The target is an MmcQ/YjbR family DNA-binding protein from an Actinomycetota bacterium.

Target sequence: MVSWSEVEGIIATFRTCVPVAGDRREWCVNKKAIAWDRPLSQRDLKALGDQAPRGEVMAVHLPDVMIRDAWVQTVPGPCFVSPHFANYPAVLVDLEKADLQLVTELLNESYEYLLTR

Starting antibody Fv, with heavy (H:) and light (L:) chains each numbered sequentially: VH: EVQLVQSGAEVKKPGASVKVSCEASGYTFTSHFLNWVRQATGQGPEWMGWMHPKSGNTGYAQKFQGRVTLTGDTSISTAYMELSSLRSEDTAVYYCARDPGFRPDDDEEPEDLWGRGTLVTVSS VL: DIVMTQSPSILSASVGDRVTITCRASQTVWDVLAWYQQKPAEAPKLLIYKADNLQSGVPSRFSGSGSGTEFTLTISSLQPDDFGIYYCQQHFDSPENFGQGTKVEIK

Computed backbone of the complex, before any changes:
């Protein structure tokens, strides 16, 4: 289980990463979102069925869909995708199932990618 | 209440520089990206770059790289666009606009906020 | 750079007509596209955000559709107040370019 405070702690180590104003948590590197609070919609819940996470969900921007799919295949519990999200280069993270090492690795990969863009 | 107030019109000679100000009020200046956009008479808008007031980070369209500088002063909630080595082709209305903050897979309605524009005329 | 191309450049129509403006991106911008209306001597005004979402306060005769590289703005029944120039802008990647514009004139 990873809290939003722990996510914020990791992001604070990223020198160019800034929070963005809004109703939900969002952080950007060079105007591109690295991570954001992404609650599941009713459409997502219907598609995922009984396996849908009930807790907090974070989206993390990744370099491409292939890399996103590799994360989902390697860490299928905490990392997932919904049909509406399938074509975006981002992974959904069930923060209840995630651990701090996983979240740190995901955010570092996203940050390294976004720094070079 | 929420607004971006820009400095007044400028007349410049070729080779000079211009600095346009954009004062924010009614919202938290440091929490939003700002875009700068210019528009020559009879033409479409042209995106120049972005600036984040808290970090001071910027990104510029390649066309303006080396001539434009975007800055901010958080103590007075004011952003600045400076354009150097002016030419007659730089004659345009210059706008500051708050970035709408669009994300993939997020349909939250943005706040549409633009300054009224600053006419910069470059003539010999 | 992602190039945004609008068509037509000028559109003449009568009050009550259905009009359609198209915008094509040279690369995918997903759905991160906005439509603006501009009146003389004013800043652009946001009509449609994220390709197909109507901004609050904009009349329901305006609608947007499309994703990826092809987008449309439709005015279902043109009104006298709808004169002006319409622009698309992509917000996906820098530079966040606009289309060249479509001028809507009353016939």
């Amino acid at each position: 289980m990873v809290s939003w405070s722990e996510v914020e702690g990791i992001i604070a180590t990223f020198r160019t990463c800034v929070p963005v104003a809004g109703d939900r948590r969002e952080w950007c590197v060079n105007k591109k979102a690295i991570a954001w609070d992404r609650p599941l919609s009713q459409r997502d819940l219907k598609a995922l069925g009984d396996q849908a996470p009930r807790g907090e969900v974070m989206a993390v921007h990744l370099p491409d869909v292939m890399i996103r799919d590799a994360w989902v295949q390697t860490v299928p519990g905490p990392c997932f995708v919904s049909p509406h999200f399938a074509n975006y280069p981002a992974v959904l993270v069930d923060l209840e199932k995630a651990d701090l090492q996983l979240v740190t690795e995901l955010l570092n990969e996203s940050y390294e990618y976004l720094l070079t863009r | 209440e929420v607004q971006l107030v820009q400095s007044g019109a400028e007349v410049k000679k070729p080779g000079a520089s211009v600095k346009v100000s954009c004062e924010a009020s009614g919202y938290t200046f440091t929490s939003h990206f700002l875009n700068w956009v210019r528009q020559a008479t009879g033409q479409g808008p042209e995106w120049m770059g972005w600036m984040h007031p808290k970090s001071g980070n910027t990104g510029y369209a390649q066309k303006f790289q080396g001539r434009v500088t975007l800055t901010g002063d958080t103590s007075i909630s004011t952003a600045y666009m400076e354009l150097s080595s002016l030419r007659s082709e730089d004659t345009a209305v210059y706008y500051c606009a708050r970035d709408p903050g669009f994300r993939p897979d997020d349909d939250e309605e943005p706040e549409d906020l633009w300054g009224r524009g600053t006419l910069v005329t470059v003539s010999s | 750079d992602i190039v945004m191309t609008q068509s037509p450049s000028i559109l003449s129509a009568s009050v009550g007509d259905r009009v359609t403006i198209t915008c094509r991106a040279s690369q995918t911008v997903w759905d991160v596209l906005a439509w603006y209306q501009q009146k003389p001597a004013e800043a652009p005004k946001l009509l449609i955000y994220k390709a197909d979402n109507l901004q609050s306060g904009v009349p329901s005769r305006f609608s947007g559709s499309g994703s990826g590289t092809e987008f449309t703005l439709t005015i279902s029944s043109l009104q006298p107040d709808d004169f002006g120039i319409y622009y698309c802008q992509q917000h996906f990647d820098s530079p966040e370019n606009f289309g060249q514009g479509t001028k809507v004139e009353i016939k």

All structures and binding outcomes here are computed, and nothing has been measured at the bench.

## Design 1: L:Glu96 to Met

With methionine in place of L:Glu96, in CDR-L3, predicted affinity is lower than for the starting antibody, which remains the baseline. The glutamate forms a salt bridge with Lys31, a loop residue of the target that also meets H:Asp99 and H:Asn35. Methionine has a similar reach but no charge, and the edited antibody cannot be placed reliably on the target. There are no new contacts to inspect, but a buried lysine needs polar partners, and losing one is a likely cause.

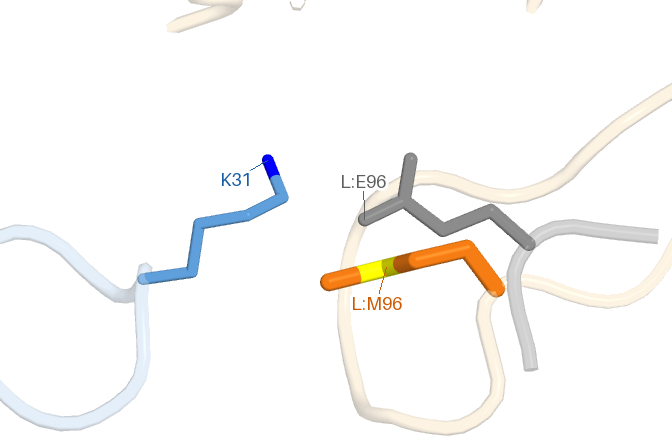
Methionine in place of L:Glu96 near target Lys31, with the old side chain in gray, the new one in orange and the target in blue. These views use one predicted model apiece and draw its polar contacts as dashes; the description keeps to bonds found in a majority of the models.

## Design 2: H:Asp105 to Asn

Asparagine in place of H:Asp105, in CDR-H3, is predicted to improve binding. The aspartate pairs with target Arg38 and lies against Phe85 and Tyr88, whereas the neutral amide only grazes Arg38. The light chain adjusts as well. L:Trp30 reaches target Asp64, L:Val32 rests on Tyr88, and L:Asp31 exchanges its hydrogen bond to Tyr88 for packing on Asn87.

Giving up a salt bridge can pay when the charge is costly to strip of water, as it may be beside these aromatic rings. The closer fit of CDR-L1 may also contribute. This design becomes the baseline.

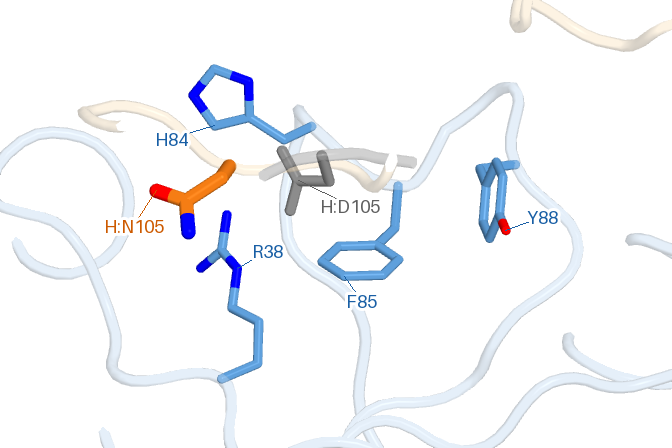
Asparagine in place of H:Asp105, with target Arg38, His84, Phe85 and Tyr88.

## Design 3: H:Phe33 to Leu

Leucine in place of H:Phe33, in CDR-H1, ranks far lower than the baseline. The phenyl ring sits against target Val20 and Lys31, and with leucine no dependable model of the complex emerges. Leucine is hydrophobic too, but it is smaller and branched, so it probably cannot replace the flat face that the ring offers to the lysine. H:Phe33 stays.

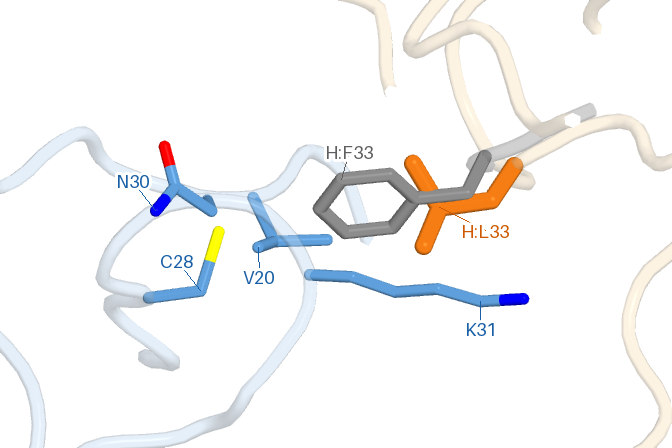
Leucine in place of H:Phe33, with target Val20, Cys28, Asn30 and Lys31.

## Design 4: L:Trp30 to Tyr

Tyrosine in place of L:Trp30, in CDR-L1, leaves predicted affinity about the same. The indole spans target Asp64, Val65, Asn87 and Pro89. The smaller ring keeps Asn87 and Pro89 and picks up Tyr88, but no longer covers Asp64 or Val65. L:Asp31 and the framework residue L:Ser67 also slip off Asn87. Either aromatic appears adequate on this patch, and the baseline keeps its tryptophan.

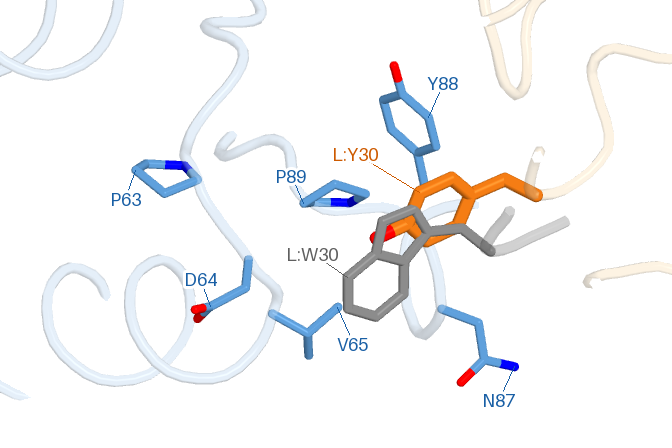
Tyrosine in place of L:Trp30, with target Pro63, Asp64, Val65, Asn87, Tyr88 and Pro89.

## Design 5: L:Glu96 to Val

Predicted affinity is much lower with valine in place of L:Glu96. The salt bridge from CDR-L3 to target Lys31 is again removed, and again the antibody has no trustworthy position on the target. Both methionine and valine lack the carboxylate, which points to the charge as the feature that matters. Valine is also short and branched near the backbone, which may explain its larger penalty. The glutamate is retained.

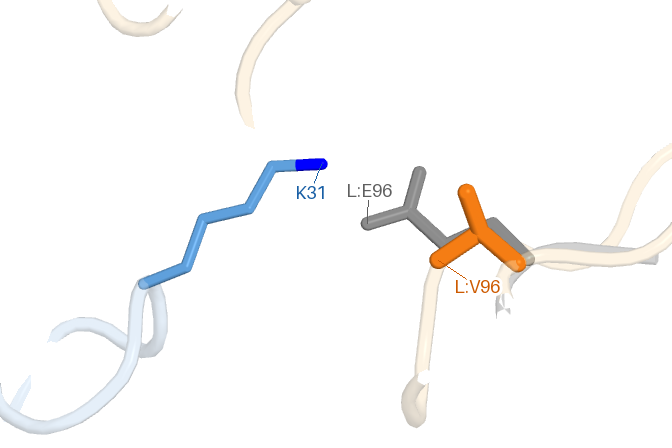
Valine in place of L:Glu96, with target Lys31.

## Design 6: L:Asp31 to Pro

Proline in place of L:Asp31, in CDR-L1, is predicted to impair binding. The aspartate lies against target Asn87, while the proline meets Tyr88 and the antibody shifts on the target. On the heavy side, H:Ser31 gains a backbone hydrogen bond with target Ala21, and H:Phe33 and H:His52 reach Val18. On the light side, L:Trp30 loses Asp64, Val65 and Pro89.

Proline restricts the backbone and has no amide hydrogen to donate, so it plausibly unsettles the neighboring tryptophan by more than the heavy chain makes up. The baseline stands.

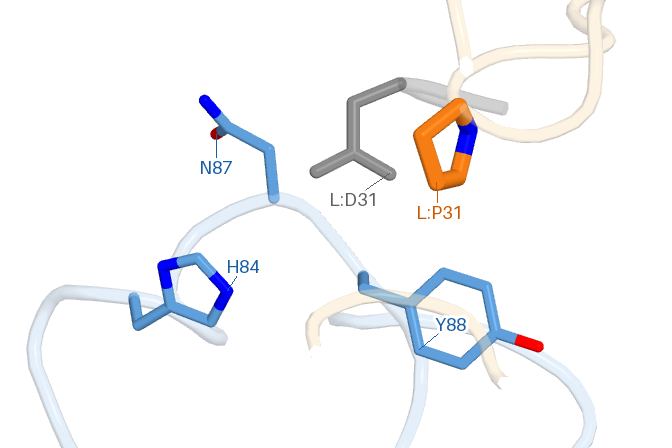
Proline in place of L:Asp31, with target His84, Asn87 and Tyr88.

## Design 7: H:Arg103 to Gly

The design with glycine in place of H:Arg103, in CDR-H3, ranks far lower. In the baseline, the arginine forms a salt bridge with target Glu26 and lies along Ala33 and Trp36. With glycine, the binding arrangement is too uncertain to interpret. The edit removes a charge and a long packing surface while making the loop more flexible, and any of these could be responsible. The arginine is kept.

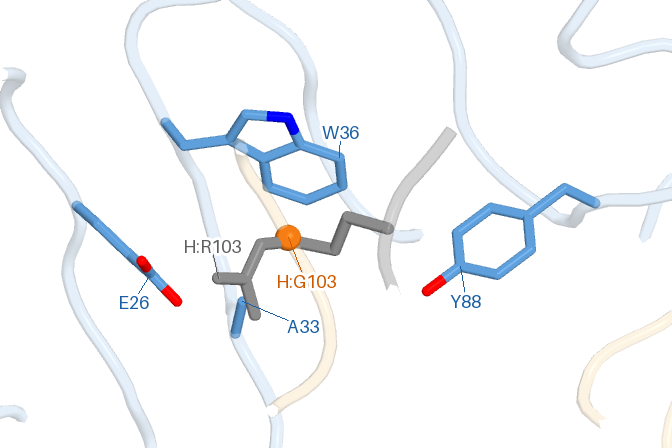
Glycine in place of H:Arg103, with target Glu26, Ala33, Trp36 and Tyr88.

## Design 8: L:Asp31 to Asn

Asparagine in place of L:Asp31 ranks about level with the baseline. Packing against target Asn87 gives way to a faint touch on Asn87 and Tyr88, and elsewhere H:Arg103 settles against target Glu26. The negative charge at this CDR-L1 position seems dispensable, which fits the idea that proline's penalty comes from its backbone constraint. The edit is not carried forward.

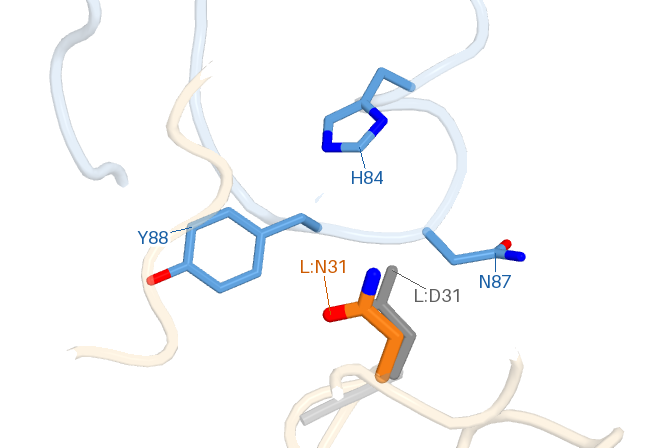
Asparagine in place of L:Asp31, with target His84, Asn87 and Tyr88.

## Design 9: H:Phe33 to Tyr

With tyrosine in place of H:Phe33, predicted affinity is essentially unchanged. The new ring meets target Val20 and Lys31 just as the old one does, and the hydroxyl finds no evident partner. Set beside leucine, this suggests that the aromatic face is the useful part of the side chain. The baseline keeps phenylalanine.

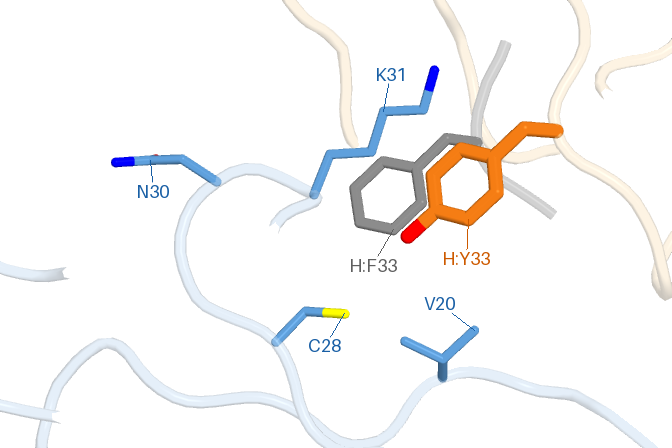
Tyrosine in place of H:Phe33, with target Val20, Cys28, Asn30 and Lys31.

## Design 10: H:Asn57 to Trp

Tryptophan in place of H:Asn57, in CDR-H2, is predicted to make little difference to binding. The asparagine only brushes target Val18, whereas the indole reaches Thr16. H:His52 also closes onto target Val18, and H:Arg103 onto Glu26. The added contact brings no clear benefit, perhaps because a ring at the rim of the interface remains partly exposed to water. The baseline is unchanged.

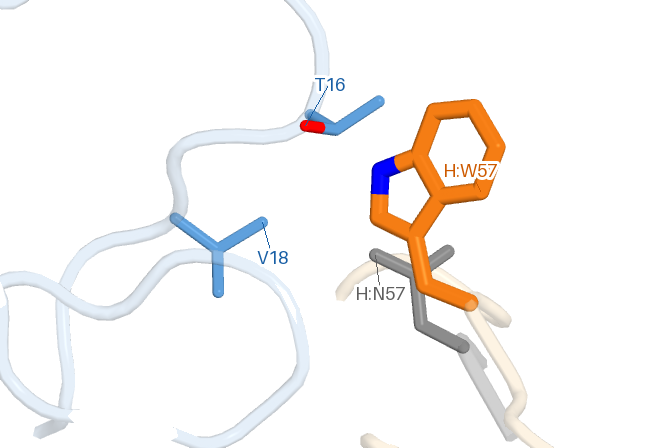
Tryptophan in place of H:Asn57, with target Thr16 and Val18.

## Design 11: H:Phe33 to Trp

Tryptophan in place of H:Phe33 ranks about the same as the baseline. The larger ring preserves the packing on target Val20 and Lys31 and extends to Cys28, in a strand. All three aromatic side chains perform alike here while leucine falls far behind, so the site appears to need a flat ring without rewarding extra size. Phenylalanine remains in place.

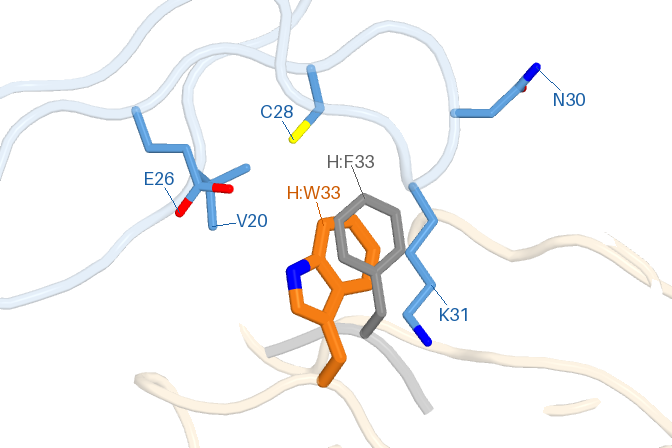
Tryptophan in place of H:Phe33, with target Val20, Glu26, Cys28, Asn30 and Lys31.

## Design 12: L:Asp93 to Gly

Glycine in place of L:Asp93, in CDR-L3, gives lower predicted affinity. Both residues make only marginal contact with target Lys32, although the aspartate forms a salt bridge with it in the starting complex. The antibody moves, with L:Asp31 and L:Ser67 leaving target Asn87 and L:Val32 leaving Tyr88, while H:Arg103 gains packing on Glu26.

The local contact does not explain the loss. A looser loop, or weaker attraction to the nearby lysine, may let the light chain drift. The aspartate stays.

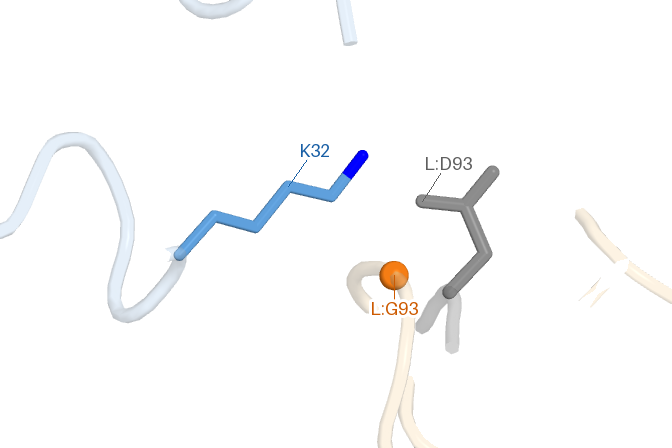
Glycine in place of L:Asp93, with target Lys32.

## Design 13: H:Pro104 to Ala

Alanine in place of H:Pro104, in CDR-H3, is predicted to improve binding by a large margin. The proline rests on target Tyr88, while the alanine has no persistent contact with the target. Elsewhere, L:Lys50 in CDR-L2 comes to lie against target His84.

Such a small exchange of contacts hardly accounts for the gain. One reading is that removing the proline ring frees CDR-H3 to take a better-fitting shape and lets the light chain approach. This design becomes the baseline, carrying both H:Ala104 and H:Asn105.

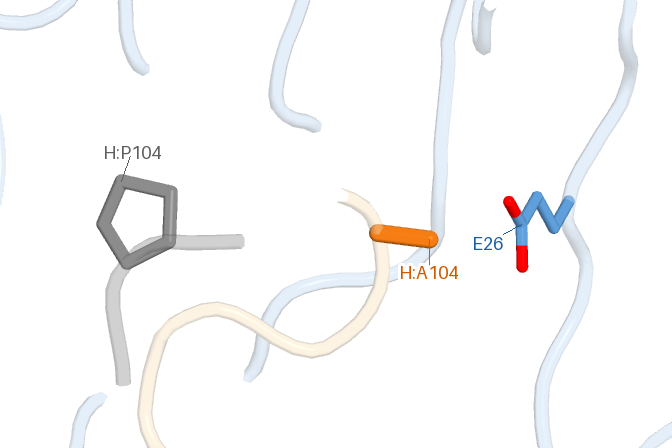
Alanine in place of H:Pro104, with the earlier binder overlaid on the new pose and target Glu26 drawn.

## Design 14: L:Asp93 to Glu

Predicted affinity is lower with glutamate in place of L:Asp93. In the current baseline, this CDR-L3 aspartate forms salt bridges with both Lys32 and Arg117 of the target. Glutamate keeps Arg117 but loses Lys32. The charge is the same, so the extra methylene probably carries the carboxylate past the point where it can serve both partners. The edit is dropped.

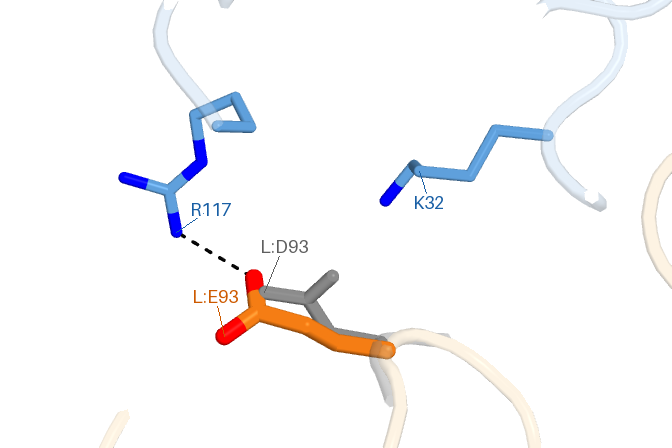
Glutamate in place of L:Asp93, with target Lys32 and Arg117.

## Design 15: H:His52 to Tyr

Tyrosine in place of H:His52, in CDR-H2, ranks lower than the baseline. The histidine only skims target Val20 and Ala21, whereas tyrosine packs against Val20 and hydrogen-bonds to the backbone of Ala21. However, H:Phe33 loses its contact with target Cys28. The larger ring may win its own contacts by displacing a more important neighbor. The histidine is retained.

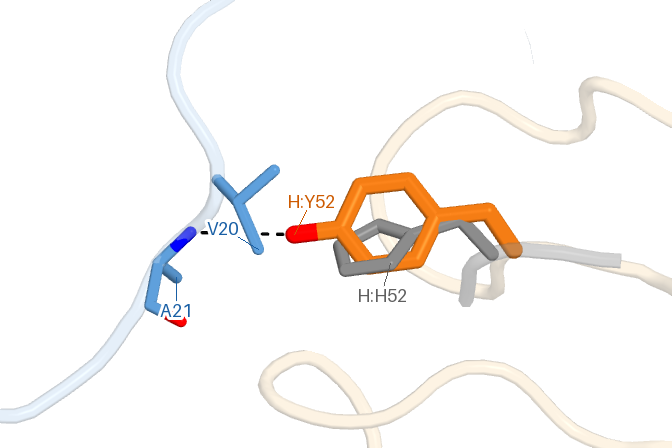
Tyrosine in place of H:His52, with target Val20 and Ala21.

## The resulting antibody

The best design overall is design 13, with alanine in place of H:Pro104 and asparagine in place of H:Asp105. It ranks far higher than the starting antibody, and its modelled interface is of moderate confidence.

Final sequence: VH: EVQLVQSGAEVKKPGASVKVSCEASGYTFTSHFLNWVRQATGQGPEWMGWMHPKSGNTGYAQKFQGRVTLTGDTSISTAYMELSSLRSEDTAVYYCARDPGFRANDDEEPEDLWGRGTLVTVSS VL: DIVMTQSPSILSASVGDRVTITCRASQTVWDVLAWYQQKPAEAPKLLIYKADNLQSGVPSRFSGSGSGTEFTLTISSLQPDDFGIYYCQQHFDSPENFGQGTKVEIK

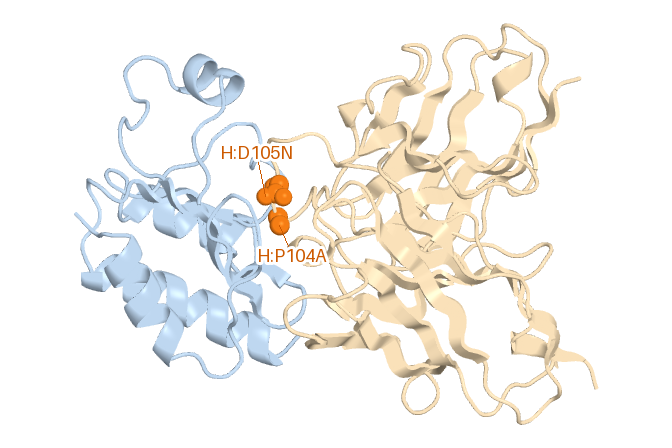
The whole final complex, with the target in pale blue, the binder in pale orange and the side chains that differ from the start as orange spheres.

## What this target wants from a binder

The predictions favor a pocket that is both acidic and aromatic around target Lys31. L:Glu96 and H:Asp99 supply the charge, H:Asn35 adds a hydrogen bond, and H:Phe33 and H:Trp50 pack against the lysine. Phenylalanine, tyrosine or tryptophan serves at H:33, while leucine there and hydrophobic replacements for L:Glu96 are disfavored. Next door, target Lys32 and Arg117 are best matched by the short carboxylate of L:Asp93, which ranks above both glycine and glutamate.

The target loop from His84 to Pro89 is held largely by the light chain, with L:Lys50 on His84, L:Asp31 on Asn87, and L:Val32 and L:Phe92 on Tyr88. Here the predictions favor tryptophan or tyrosine at L:30, and aspartate or asparagine over proline at L:31.

In CDR-H3, they favor alanine over proline at H:104 and asparagine over aspartate at H:105, with H:Asp106 pairing with target Arg38 in the final model. Glycine at H:103 is best avoided, although the arginine's earlier contacts are not evident in that model. Larger rings in CDR-H2 add contacts without raising predicted affinity, and at H:52 tyrosine lowers it.